Client: Which surface of the target, an EthD domain-containing protein from leotiomyceta, does this nanobody cover?

Target: MGKSQGLFSVTISAKRKPGMDEDAYHKYISETHAGHLKHLLVEKKIVDYTMDIENLFPNLPSINRSPYDAFVTIVFRNIEDYVSVKNDPHYMSVVNPDHGNFADGPSTMMSFGWFEKHVADGKLVEG

Starting nanobody: QVQLQESGGGLVQAGGSLRLSCAASGNFSRIVYMGWYRQAPGKERELVAGITNDGSTTYADSVKGRFTISRDNAKNTVYLQMNSLKPEDTAVYYCAVVDNENPLGPFSKYYWGQGTQVTVSS

Predicted complex (target, then binder):
Amino acid sequence: MGKSQGLFSVTISAKRKPGMDEDAYHKYISETHAGHLKHLLVEKKIVDYTMDIENLFPNLPSINRSPYDAFVTIVFRNIEDYVSVKNDPHYMSVVNPDHGNFADGPSTMMSFGWFEKHVADGKLVEG
Amino acid sequence: QVQLQESGGGLVQAGGSLRLSCAASGNFSRIVYMGWYRQAPGKERELVAGITNDGSTTYADSVKGRFTISRDNAKNTVYLQMNSLKPEDTAVYYCAVVDNENPLGPFSKYYWGQGTQVTVSS
Repeated sequence: MGKSQGLFSVTISAKRKPGMDEDAYHKYISETHAGHLKHLLVEKKIVDYTMDIENLFPNLPSINRSPYDAFVTIVFRNIEDYVSVKNDPHYMSVVNPDHGNFADGPSTMMSFGWFEKHVADGKLVEG
Repeated sequence: QVQLQESGGGLVQAGGSLRLSCAASGNFSRIVYMGWYRQAPGKERELVAGITNDGSTTYADSVKGRFTISRDNAKNTVYLQMNSLKPEDTAVYYCAVVDNENPLGPFSKYYWGQGTQVTVSS
């Protein structure tokens, strides 16, 4: 297993739609939005689709908290696979318009990077 | 700016047919997606049918076999042929388009029509 691992990712840093309840947001993105997208991701050979959703441990002292409500990461081996998701008719017709139900579009940030696993499922990634 | 002109709505009896059309005009580079959505009173807007610039289509399960989406590239126009109409199809129908977006960007910007009423009487 190579250390570059041949993996890339996009991470979306997102805020919830103004006025949306935090628990409603969590439920919506985890169940409804992910439900619209995850099968397409499998079809297009996406490697991984994860969400980090705030606000676990809201009372921890002495930490600087991110201003975002969620971080969504999509991992792929080829940029063409990711592009094929974004250009798919299901994405265009269902997934993309669904963002208007929960996301604050103008505040959304994107990062593209090399993705590496060093520990997976509690085990060292063997190289 | 993209402007959308919807037409073809109206009142029809159950079992009848209607053909909606939506023409895109204005300042755009390439329309990559056109779709039809509908909203009945007290319900959320839902997909009816969509078509990408390569001709690939998507349909809601509730309309498969009854509705057909198509496009005329020369006119930048999308059509929705609605056959075997049911009272449950009663809604305001909206056209939506996406102008050429960078697929590596965040959310695509959708341009929406003002809607055309379809009413199916029993």

Consultant: It covers a mostly helical stretch from target I79 to T108, plus the strand residues M110 and F112. Numbering runs sequentially along each chain, without an antibody scheme. All structures and binding outcomes here are computed, and none has been measured.

Client: With the starting design as template, what do S108W and Y110K in CDR3 do? S108 hydrogen-bonds to target N96, while Y110 bonds to the M92 backbone and rests against N96 and P97.

Consultant: The variant ranks far lower and has no reliable pose. Added bulk and charge may disturb the bonding around target N96, but the two effects can't be separated.

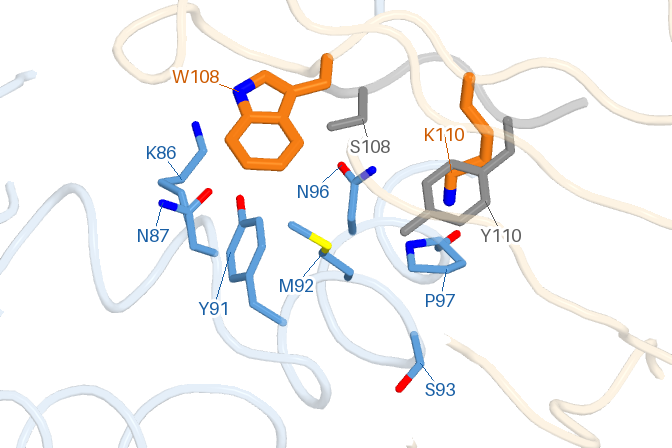
S108W and Y110K near target M92, N96 and P97, with old side chains gray, new ones orange and target residues blue. In every panel, a dashed line is a polar contact in that particular model; the text counts only contacts that most of the models share.

Client: What about T52N with P103L? T52, in CDR2, touches target P89; P103, in CDR3, meets V83 and makes a backbone hydrogen bond to K86.

Consultant: Predicted binding is greatly reduced, and the placement is uncertain. Losing threonine's methyl group or proline's rigidity could be responsible.

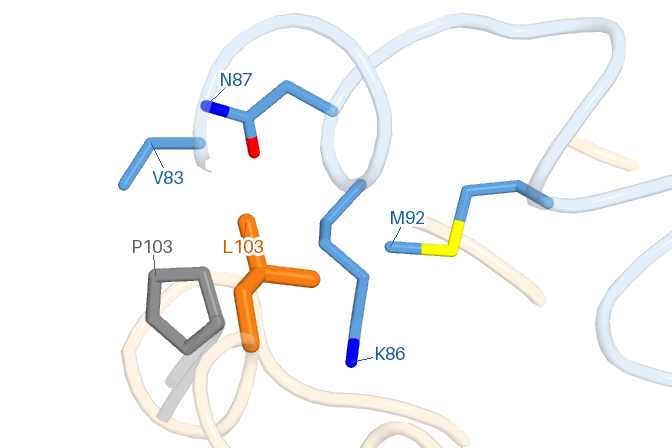
P103L beside target V83 and K86.

Client: And P103D with L104V? Besides that proline, it replaces the leucine nestled against target I79, Y82 and F112.

Consultant: It comes out behind in the prediction, with no dependable pose. Aspartate may be too polar beside target V83, and valine too short for the hydrophobic patch.

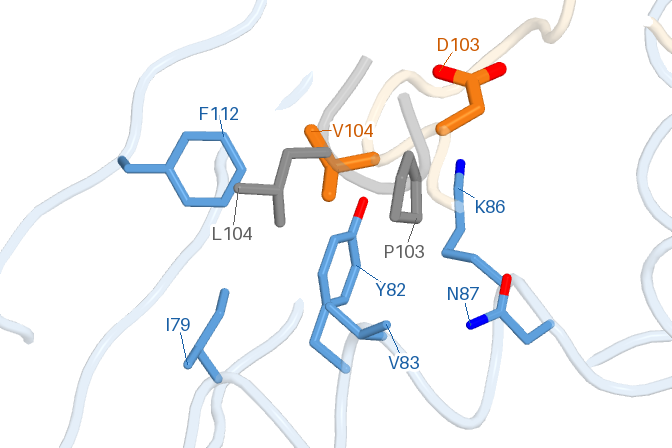
P103D and L104V near target I79, Y82, V83 and F112.

Client: How do P103A and G105F fare? Both original residues bond to target K86 through their backbones.

Consultant: The modelled interface deteriorates, and no pose is trustworthy. Proline restricts a backbone and glycine permits unusual turns, so replacing both may reshape the loop.

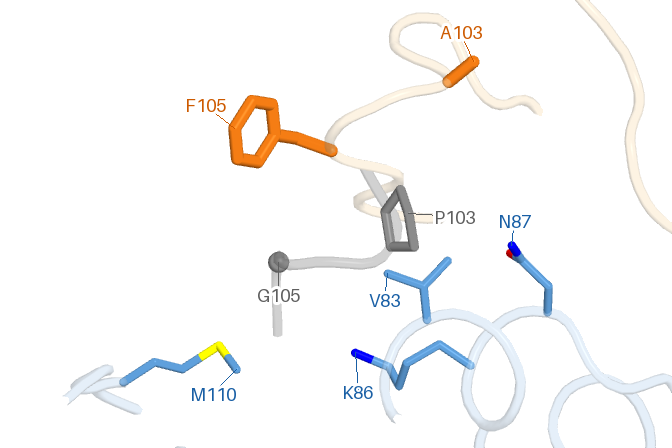
P103A and G105F laid onto the earlier design's pose, near target V83, K86 and M110.

Client: Suppose Y33T accompanies P103Y? Y33, in CDR1, lies against target M92 and S93, and P103 against V83.

Consultant: That ranks much lower, without a settled binding position. Threonine offers less surface than the ring it replaces, and tyrosine may crowd the loop, though neither explanation is isolated.

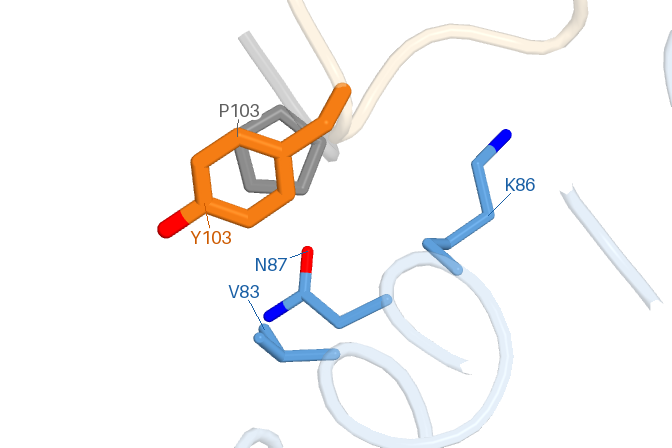
P103Y near target V83, K86 and N87.

Client: What of Y33G and L104Y, at the contact with target M92 and S93 and the patch around Y82?

Consultant: Predicted binding is reduced, and the pose is again unresolved. Glycine removes a side chain altogether, while tyrosine may be too large for leucine's place.

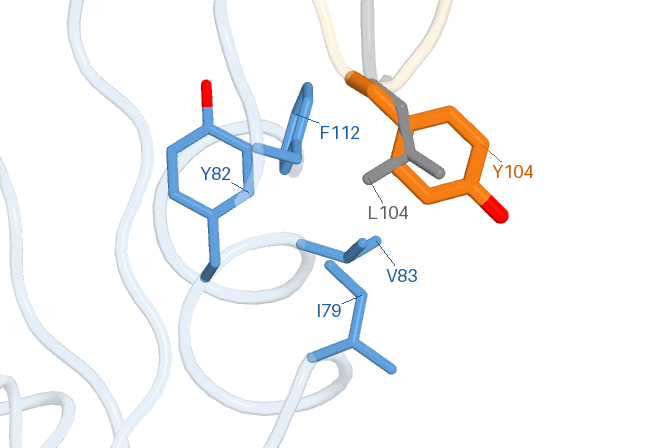
L104Y among target I79, Y82, V83 and F112.

Client: What does V98A do alone? This CDR3 valine has no consistent target contact.

Consultant: The modelled interface improves, making this the template. A98 just grazes target M92, and binder T58 gains contact with P89, although P103 loses its bond to K86. A smaller side chain may let the surrounding residues settle better.

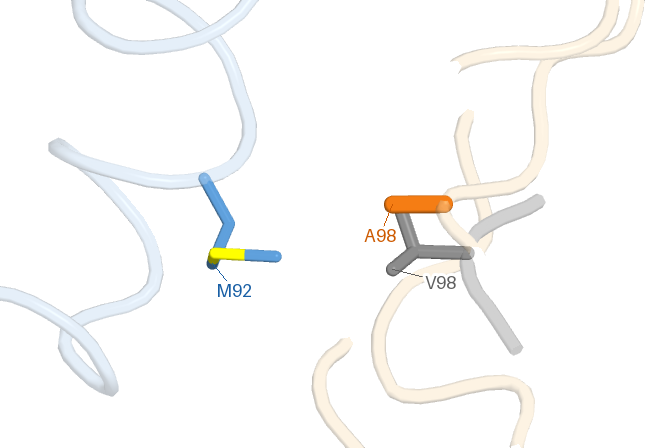
V98A beside target M92.

Client: How about N100Q with Y110Q? N100 makes no lasting contact, and Y110 touches target M92, N96 and P97.

Consultant: The pair comes out ahead in the prediction and is carried forward. Q100 still makes no lasting contact, while Q110 hydrogen-bonds to target N96 and leans on P97. Binder W112 also reaches P97, P106 gains a backbone bond to Y91, and S108 now bonds to N96 through its backbone, though S56 and T58 lose contact with P89. Glutamine's amide plausibly suits N96, but Q100 could contribute indirectly.

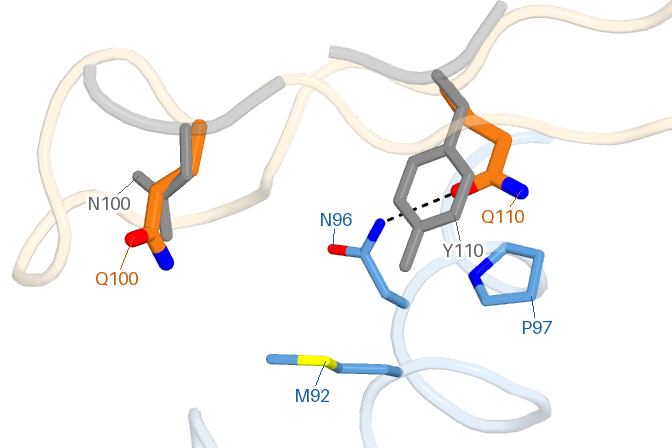
Y110Q and N100Q with target M92, N96 and P97.

Client: And T58V with S108P? T58, in CDR2, now only brushes target P89 and S93, and S108 has that backbone bond to N96.

Consultant: This ranks higher and becomes the template. V58 sits against target P89, and P108 keeps the backbone bond while pressing on M92 and N96. Binder S56 regains P89 and P103 meets V83, but P106 loses target Y91 and T108. Both changes replace a hydroxyl-bearing side chain with a nonpolar one, and proline may also steady the loop; the credit can't be divided.

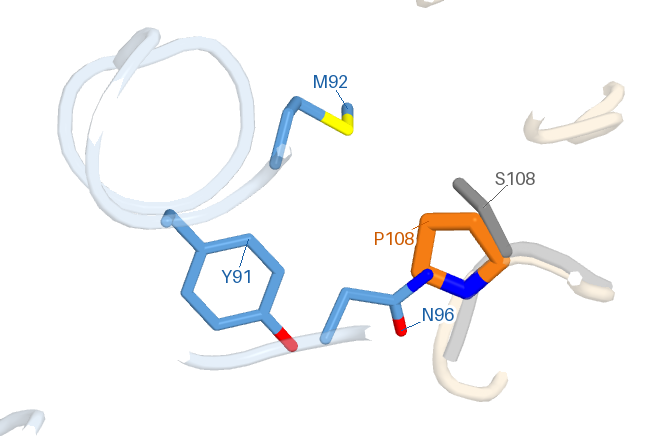
S108P against target Y91, M92 and N96.

Client: What happens with V58L and G105A in the binder? V58 touches target P89, and the glycine's backbone bonds to K86.

Consultant: Predicted binding is reduced. L58 reaches target H90 as well as P89, and the alanine keeps the K86 bond. P106 gains contacts, but P103 loses V83 and K86, and F107 loses target A103. The added methyl may shift the loop, or leucine may tilt the binder.

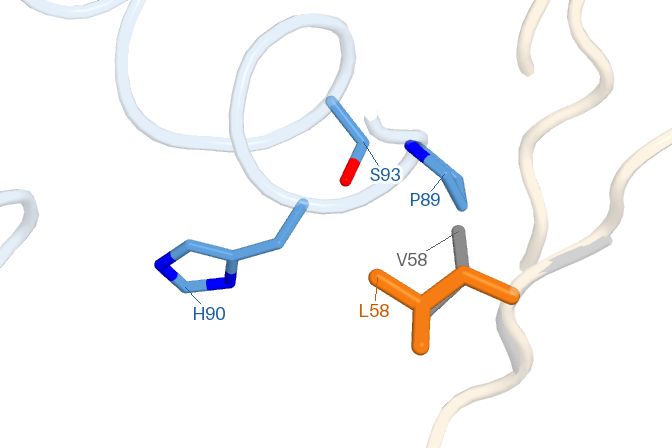
V58L near target P89, H90 and S93.

Client: What about A98G, where alanine lightly touches target M92 and N96?

Consultant: The modelled interface deteriorates sharply. G98 holds no steady contact, P103 loses target V83 and K86, and L104 loses F112. Those distant losses suggest that glycine loosens the base of CDR3.

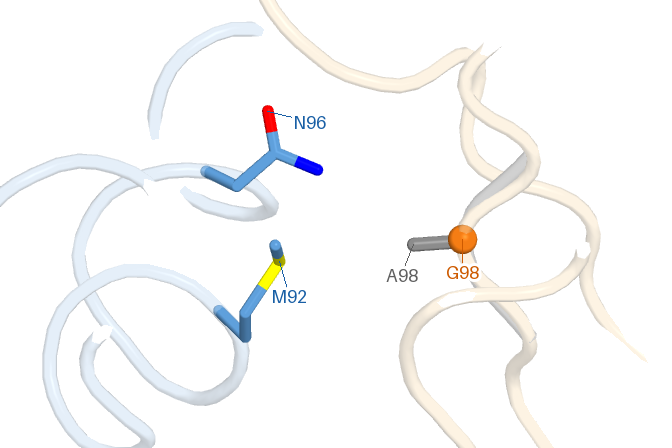
A98G near target M92 and N96.

Client: And A98L, at that same light contact, with F107E? The phenylalanine lies against target H99, A103 and G105.

Consultant: The variant ranks lower. L98 contacts target M92 and N96, while E107 forms a salt bridge with K86, bonds to Y91 and N96, and touches H99. However, binder G105 loses its K86 bond, and P108 loses M92 and its N96 bond. The new polar contacts may not repay the cost of burying a charge, or leucine may crowd P108.

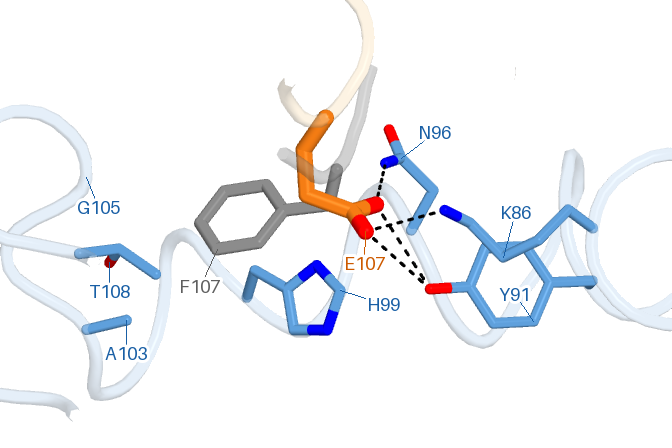
F107E among target K86, Y91, N96 and H99.

Client: How do T52V and V58F work out? Both original residues touch target P89, and T52 also reaches M92.

Consultant: They come out far behind in the prediction. V52 keeps only P89, F58 touches P89 and S93, and binder S56 loses P89. F107 trades target A103 for T108. The large ring may displace CDR2, or threonine's hydroxyl may help shape it.

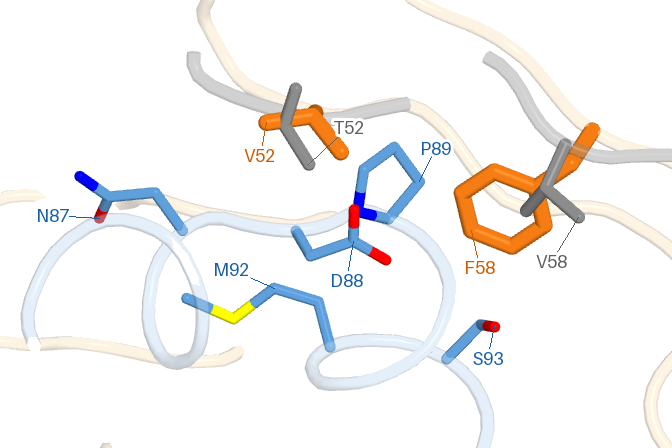
T52V and V58F around target P89, M92 and S93.

Client: What about binder Y33Q and G105R, replacing the ring against target M92 and S93 and the glycine bonded to K86?

Consultant: The modelled interface deteriorates. Q33 touches M92 and hydrogen-bonds to S93, R105 keeps the backbone bond, and binder Y37 reaches P97. But P108 loses M92, and F107 shifts from target A103 to T108. Glutamine may cover methionine less well than a ring, and arginine brings a like charge near K86.

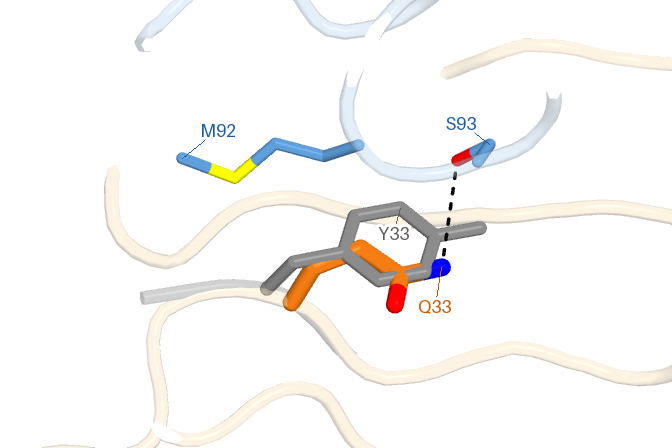
Y33Q beside target M92 and S93.

Client: And P103L with Q110T? P103 meets target V83 and K86, and Q110 meets N96 and P97.

Consultant: Predicted binding is reduced. L103 keeps both contacts, and the shorter T110 bonds to N96 but misses P97. L104 loses target F112, and F107 loses A103. Proline may serve mainly to position the loop's hydrophobic side chains.

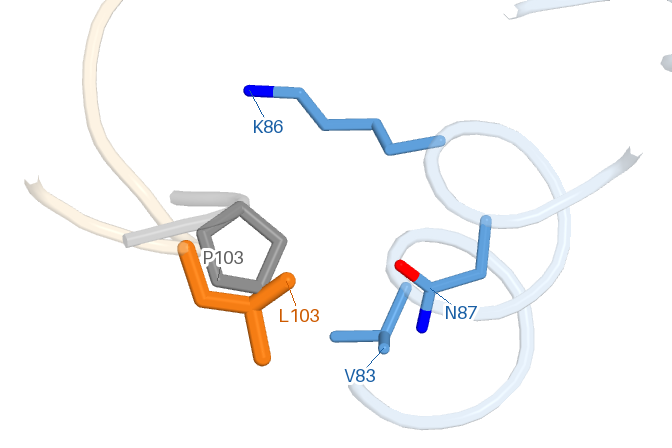
P103L near target V83, K86 and N87.

Client: What does A98P do to the slight contact with target M92 and N96?

Consultant: It ranks far lower. P98 has no persistent contact, and binder T52, S56 and P103 lose target M92, P89 and V83, respectively. Proline lacks a backbone NH and may distort the strand entering CDR3.

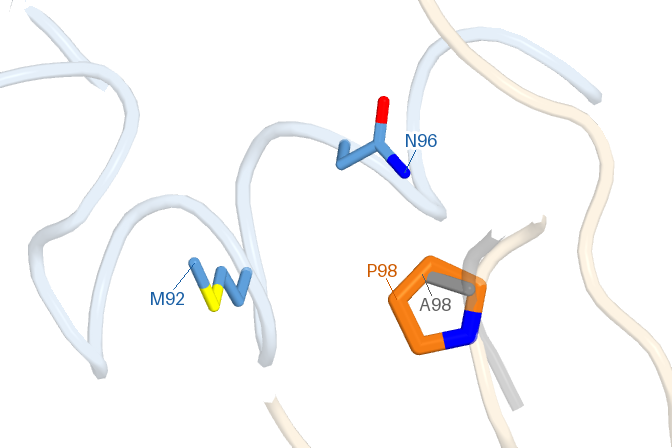
A98P near target M92 and N96.

Client: Which design is best overall?

Consultant: The template carrying T58V, V98A, N100Q, S108P and Y110Q. It ranks far above the start, with moderate confidence in its predicted interface.

Final nanobody: QVQLQESGGGLVQAGGSLRLSCAASGNFSRIVYMGWYRQAPGKERELVAGITNDGSTVYADSVKGRFTISRDNAKNTVYLQMNSLKPEDTAVYYCAVADQENPLGPFPKQYWGQGTQVTVSS

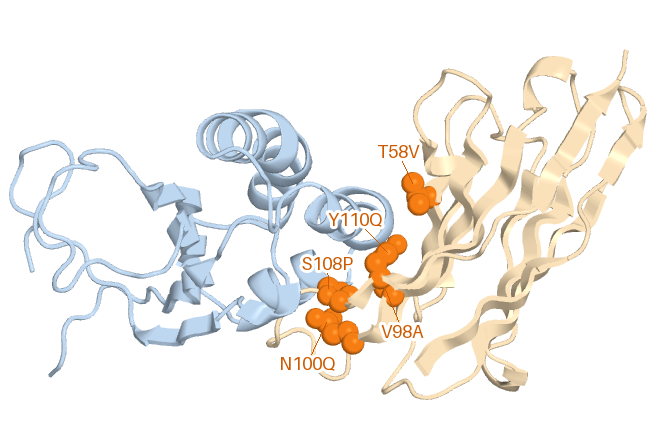
The final complex, with the target pale blue, the binder pale orange and side chains that differ from the start as orange spheres.

Client: So what does this target want from a binder?

Consultant: The predictions favor compact side chains around target P89, supplied by binder T52, S56 and V58. Binder V32, Y33 and P108 cover M92, while framework Y37 and L47 meet S93. At target N96 and P97, they favor P108's backbone bond and the neutral amide of Q110.

In the rest of CDR3, they favor leucine at 104 for target I79, Y82 and F112, and an aromatic ring at 107 near H99. Binder P103 and G105 present backbone bonds to K86. Most of these preferences come from paired changes and remain tentative.

The clearest evidence is at binder 98, where alanine outranks valine, glycine and proline, probably by being small while keeping an ordinary backbone. The predictions argue against extra bulk at 58, added charge in CDR3, and replacing Y33, P103 or G105, even when the replacement makes new contacts.